The target was a DNA-binding transcriptional regulator from Anaerocolumna with an XRE-family HTH domain, and the sequence may cover only one domain of the protein.

Target sequence: MENRVKHLRKVLNLSQKDFGDVLGLRPNTISSIETGKNTLTEQNIKMICGAFQINENWLRNGTGEMYRKPPEIDELTRVVNEIVKSEDVFAKRFLIAYWNLSKENRTVISDFIDKLANNK

Starting nanobody, numbered sequentially along the chain: QVQLVESGGGSVQAGGSLRLSCAASGSLSSFKSLAWFRQAPGKGREGVAVISLNTQYADAVKGRFTISQDNAKNTLYLQMNSLKPEDTAMYYCAANRGGFNIPLKFWAKLMKYWGQGTQVTVSS

Folding the sequences together gives this model.
Amino acid sequence: MENRVKHLRKVLNLSQKDFGDVLGLRPNTISSIETGKNTLTEQNIKMICGAFQINENWLRNGTGEMYRKPPEIDELTRVVNEIVKSEDVFAKRFLIAYWNLSKENRTVISDFIDKLANNK
Amino acid sequence: QVQLVESGGGSVQAGGSLRLSCAASGSLSSFKSLAWFRQAPGKGREGVAVISLNTQYADAVKGRFTISQDNAKNTLYLQMNSLKPEDTAMYYCAANRGGFNIPLKFWAKLMKYWGQGTQVTVSS
């Protein structure tokens, strides 16, 4: 965990002082955390992950991706998984057919849908 | 090398409006954080507005300034309405590829790319 805190700070290109300032911690507290002299509290972990959008599993255990996914990607992933698990054959076939279209043909479809939405 | 270039600065009477633009040499949509800063003569650089995981404004500009991004035009905007003499400053756009949830006052330390600035002068 200590080396991942230092790794995060280095990737962000922040000094211990600047990193501490963002988190409301003194530079010597950051130094002590990075050297293992102080343990990370639960509050420290949540502040780091919230401020920099870090996955807690990565910070705690080194597992998974370092950065959280944007909320819109999470919603897309949820909807796609629901469609895949469903018995809705049409929804599955629509996704496959639409994505297999050329960019030009996808534009034709999106323009058509826009016209329907605007015309009643 | 990413270059940011501001435009739209100039002189205006108090109560007037200006719109600043910031063009990027690469795709503006590749940046998860975009911001405007300003620096008045003899003062430190301060954050004006940021688009990241949320949109934030300095208290002094809330309700008067609007930050917006147009990816089709590859341009970041700052619409400045009801301008006051204290808005006189050099205005800079800035960017970071990462998105963060931090208070506005800390964003200057995180910005990786900076423009050279455009002057805004508001006369009484």

All structures and outcomes described here were predicted by computation, and none was measured.

The first design introduced L53M in CDR2 and F106Y, K109S and L110I in CDR3. It was expected to be a weaker binder than the starting nanobody, which remained the reference. Neither could be placed reliably on the target, so contacts could not explain the difference.

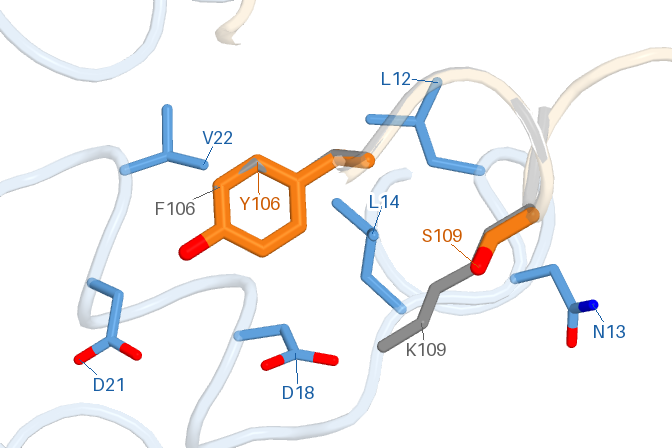
F106Y and K109S are shown with target L14, D18, D21 and V22, with old side chains gray, new ones orange and target residues blue. These views use one predicted model apiece and draw its polar contacts as dashes; the text counts only contacts that most of the models share.

Pairing K32R in CDR1 with P103Q in CDR3 gave what was expected to be a far stronger binder, and this design became the reference. A defined pose emerged, with binder R32 resting against target P70, while binder Q103 formed no lasting contact. Removing the proline may have altered the shape of CDR3, but the two contributions could not be separated.

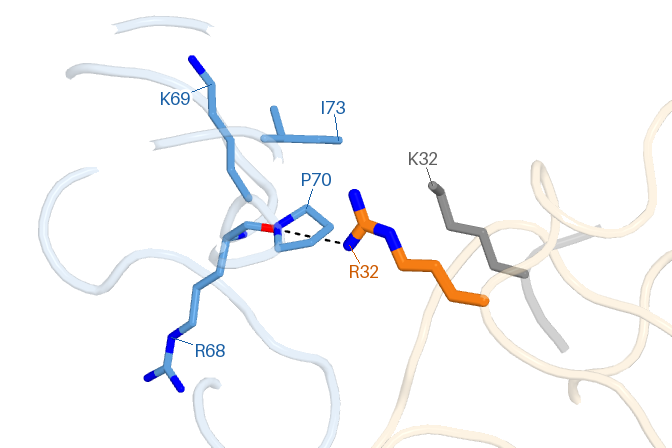
K32R is shown with target R68, K69, P70 and I73.

With G98L and F106H in CDR3, the next design was expected to be a stronger binder and was carried forward. Leucine supplied a nonpolar side chain that met target Y67, where glycine had made no consistent contact. Histidine kept the phenylalanine's packing against target D21 and V22, and its polar ring added a hydrogen bond to the D21 backbone. Binder K109 also gained a salt bridge to target D21.

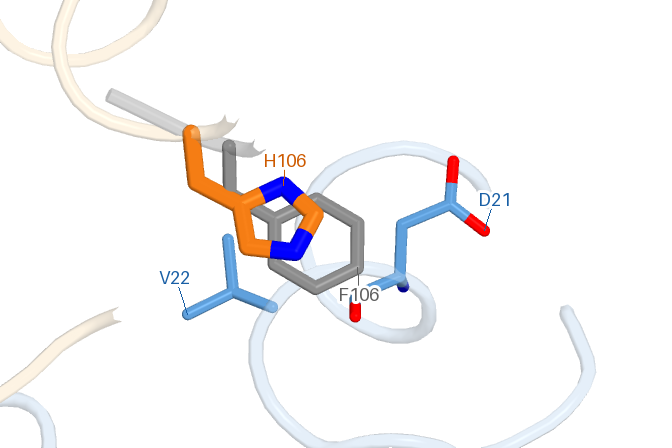
F106H is shown with target D21 and V22.

R32I in CDR1, together with L98F, N101A and I102L in CDR3, was expected to make a much weaker binder, and the reference was kept. In the reference, binder R32 touched target P70 and hydrogen-bonded to the R68 backbone, while binder L98 met target Y67. Binder N101 formed a backbone-to-backbone hydrogen bond with target A51, and binder I102 lay against target V22 and A51. The altered design had no reliable pose, and the loss could not be traced to one change.

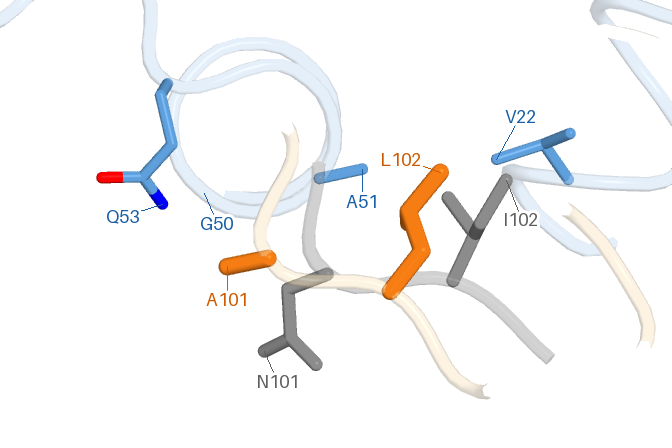
I102L and N101A are shown with target V22, G50, A51 and Q53.

For the CDR3 changes F100G and L110M, the expectation was a far weaker binder than the reference. Binder F100 had packed against target L12 and F52, whereas glycine only grazed target A51 and Q53. Methionine retained target L14 but lost L12. The pose shifted, creating some contacts elsewhere but breaking the hydrogen bond from binder H106. Poorer coverage of this hydrophobic patch was a plausible cause.

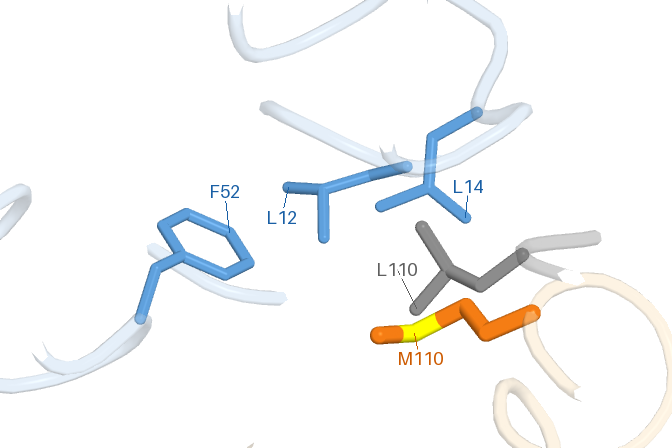
L110M is shown with target L12, L14 and F52.

The next design combined R32S in CDR1, L53V and N54T in CDR2, and G99P in CDR3. It was expected to be a stronger binder and replaced the reference. Proline packed against target Q53, which glycine had only brushed, and may have stiffened the loop. Binder V53 kept the leucine's contact with target Q53, position 54 still made no stable contact, and binder K112 gained a hydrogen bond to the backbone of target V11. Serine merely skimmed target K69, so the arginine's contacts with target R68 and P70 appeared dispensable in this combination.

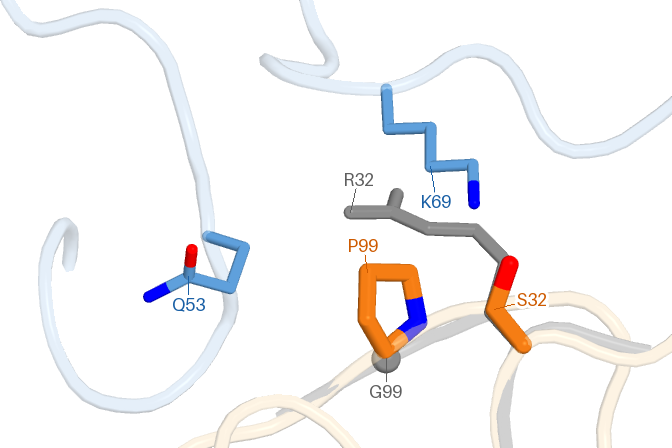
G99P and R32S are shown with target Q53 and K69.

L98S and I102F, both in CDR3, were expected to yield a much weaker binder and were not kept. In the reference, binder L98 lay against target Y67 and P71, and binder I102 against target V22 and A51. After the changes, no dependable pose was found. Serine may have offered too little nonpolar surface, or phenylalanine may have been too bulky for the isoleucine's site.

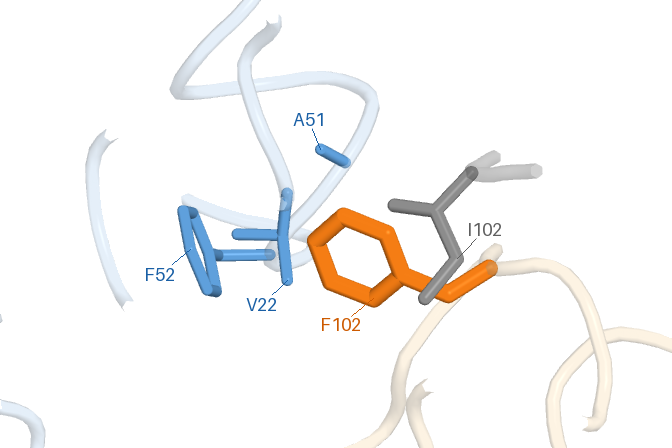
I102F is shown with target V22, A51 and F52.

After S32T in CDR1 and V53Y in CDR2, the nanobody was expected to be a far weaker binder than the reference. Threonine reached target P70, and tyrosine still touched target Q53, but the pose moved. Binder P99 left target Q53, binder K109 lost its salt bridge to target D21, and binder K112 released target V11. The larger side chains may have displaced CDR3.

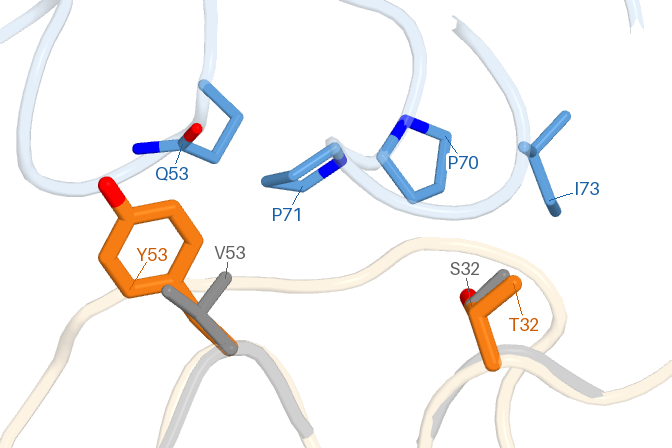
V53Y and S32T are shown with target Q53, P70, P71 and I73.

A design carrying S30T in CDR1 and F100V in CDR3 was expected to be a much weaker binder, leaving the reference in place. Position 30 made no persistent contact with either side chain. Valine kept target F52 but no longer reached L12, and binder L110 and K112 lost their contacts with target L12 and V11, respectively. Valine was probably too short to bridge the patch as phenylalanine had.

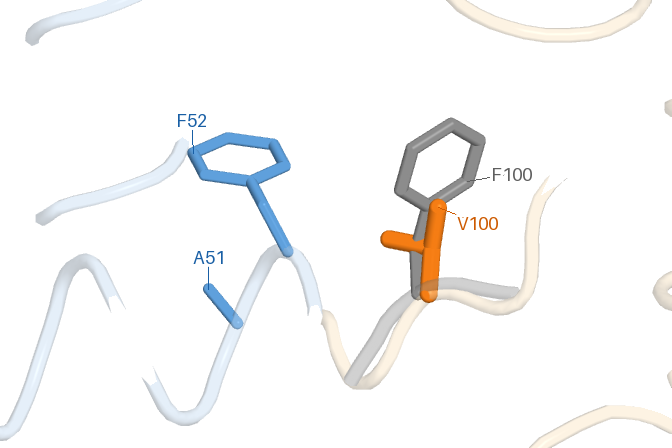
F100V is shown with target A51 and F52.

The CDR3 changes K109R and L110Q produced a design expected to be a far weaker binder than the reference. Lysine had formed salt bridges with target D18 and D21, whereas arginine, despite its equal charge, paired only with D18. Polar glutamine scarcely touched target L12 and L14, a greasy surface that probably suited leucine better. The pose shifted, and binder H106 and K112 lost their hydrogen bonds to the target backbone.

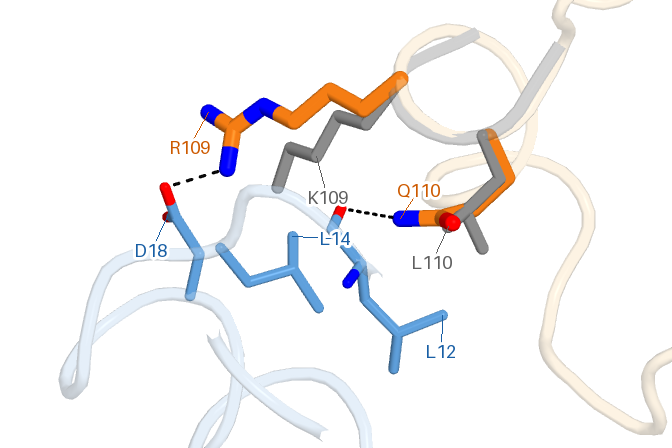
K109R and L110Q are shown with target L12, L14 and D18.

With R97K and K112N in CDR3, a weaker binder was expected, and neither change was retained. Position 97 had no regular target contact before or after. The shorter, neutral asparagine lost the lysine's hydrogen bond to the backbone of target V11, perhaps for lack of reach. The pose also moved, separating binder K109 from target D21.

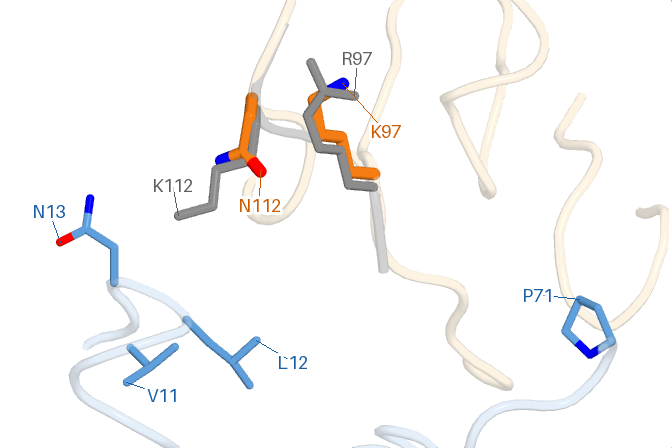
K112N and R97K are shown with target V11, L12, N13 and P71.

S32A in CDR1 and I102A in CDR3 gave a design expected to be a weaker binder than the reference. Position 32 lost only a marginal contact with target K69. At position 102, alanine lost target A51 and hardly reached V22, suggesting that a methyl group underfilled the site. In the shifted pose, binder L110 left target L12 and binder K112 left target V11.

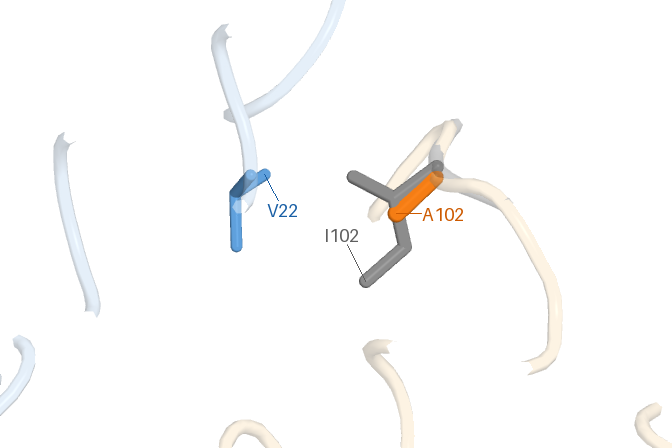
I102A is shown with target V22.

S30K in CDR1 was then combined with R97K, L98W and F100L in CDR3. The result was expected to be a much weaker binder and was set aside. Tryptophan gave up target P71 but spread across L8, V11, L12, M66 and Y67 and hydrogen-bonded to the F52 backbone. Binder L100, however, kept target F52 without L12, and binder K112 lost its hydrogen bond as the pose moved. Positions 30 and 97 still made no firm contact. Broader contact at one position evidently did not ensure a better interface.

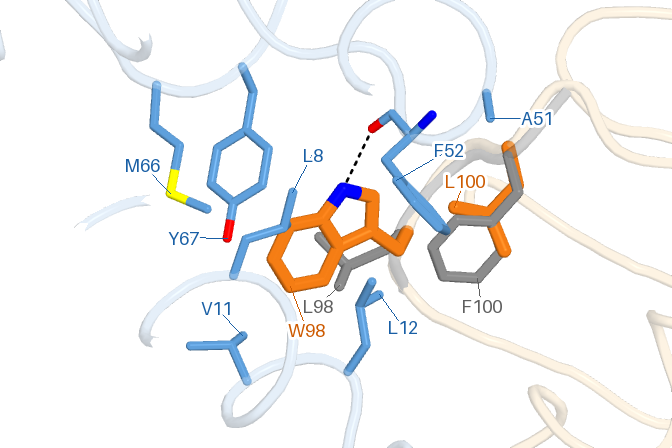
L98W and F100L are shown with target L8, V11, L12, F52, M66 and Y67.

A design with R97K, L98W, F100Y and K109R, all in CDR3, was expected to be a far weaker binder than the reference. Here tryptophan touched only target Y67, and position 97 remained unengaged. Arginine added target L14 but again formed a salt bridge with D18 alone. The pose shifted, and binder P99, H106 and K112 each lost an interaction. Tyrosine preserved the packing against target L12 and F52, so lost contact at position 100 did not explain this result.

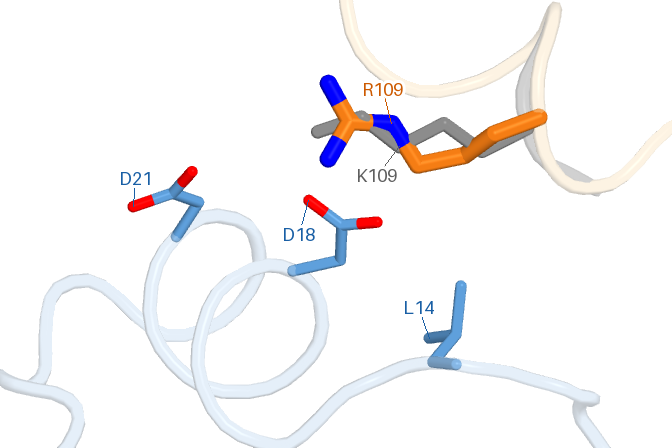
K109R is shown with target L14, D18 and D21.

F100Y and L110R in CDR3 were expected to make the nanobody a much weaker binder, and the reference stood. Binder F100 and L110 had together covered target L12, L14 and F52, but the new design could not be positioned with confidence. A charged arginine probably suited that nonpolar surface poorly, although the tyrosine's hydroxyl may also have contributed.

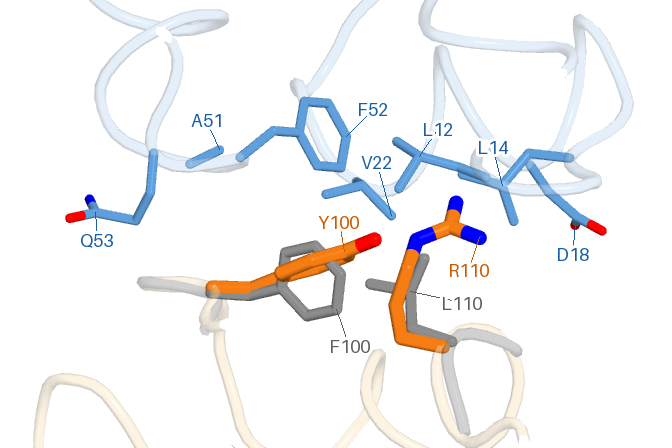
L110R and F100Y are shown on the earlier design's pose with target L12, L14 and F52.

Combining R97K, L98R, F100G and N101D in CDR3 gave what was expected to be a weaker binder than the reference. Arginine kept target Y67 but lost P71, glycine gave up target L12 and F52, and position 97 stayed uninvolved. Aspartate preserved the hydrogen bond to target A51, consistent with a bond made by the backbone. As the pose shifted, binder I102 picked up target F52, binder K112 moved from the backbone of target V11 to that of L12, and binder L110 lost target L12. The contacts did not clearly explain why this decline was smaller than with F100G and L110M.

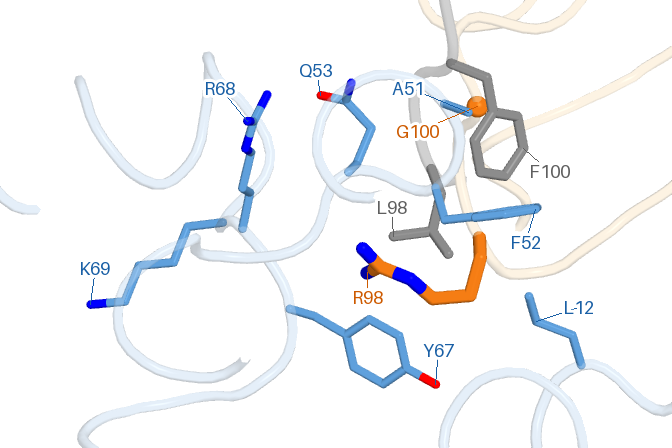
L98R and F100G are shown with target L12, A51, F52, Q53 and Y67.

The best design overall was the one formed by R32S, L53V, N54T and G99P. It differed from the starting nanobody by K32S, L53V, N54T, G98L, G99P, P103Q and F106H, had a confidently modelled interface, and was expected to be a far stronger binder than the start.

Final sequence: QVQLVESGGGSVQAGGSLRLSCAASGSLSSFSSLAWFRQAPGKGREGVAVISVTTQYADAVKGRFTISQDNAKNTLYLQMNSLKPEDTAMYYCAANRLPFNIQLKHWAKLMKYWGQGTQVTVSS

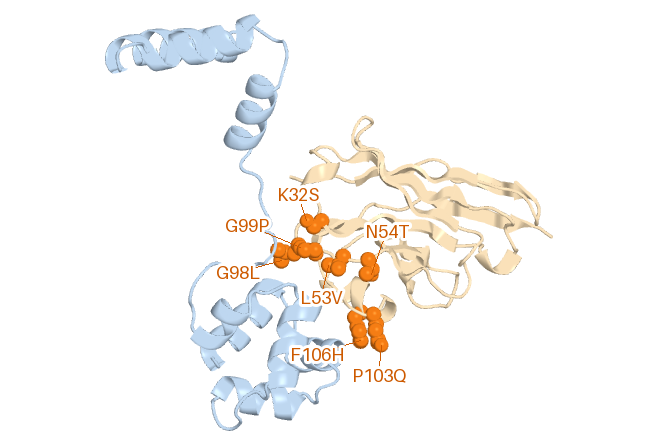
The final complex is shown with the target pale blue, the binder pale orange and side chains that differ from the start as orange spheres.

The predictions favored an interface carried mainly by CDR3, although no change was tested alone. Its nonpolar core used binder F100 on target L12 and F52, binder L110 on target L12 and L14, binder I102 on target V22 and A51, and binder L98 on target Y67 and P71. Compact binder residues V53 and P99 met target Q53. The preferred polar contacts joined binder K109 to target D18 and D21, and binder H106, K112 and the backbone of N101 to the target backbone at D21, V11 and A51, respectively. The predictions disfavored designs that shrank binder positions 100 or 102, put polar residues at 98 or 110, placed bulky aromatics at 53, 98 or 102, or replaced the lysines at 109 and 112.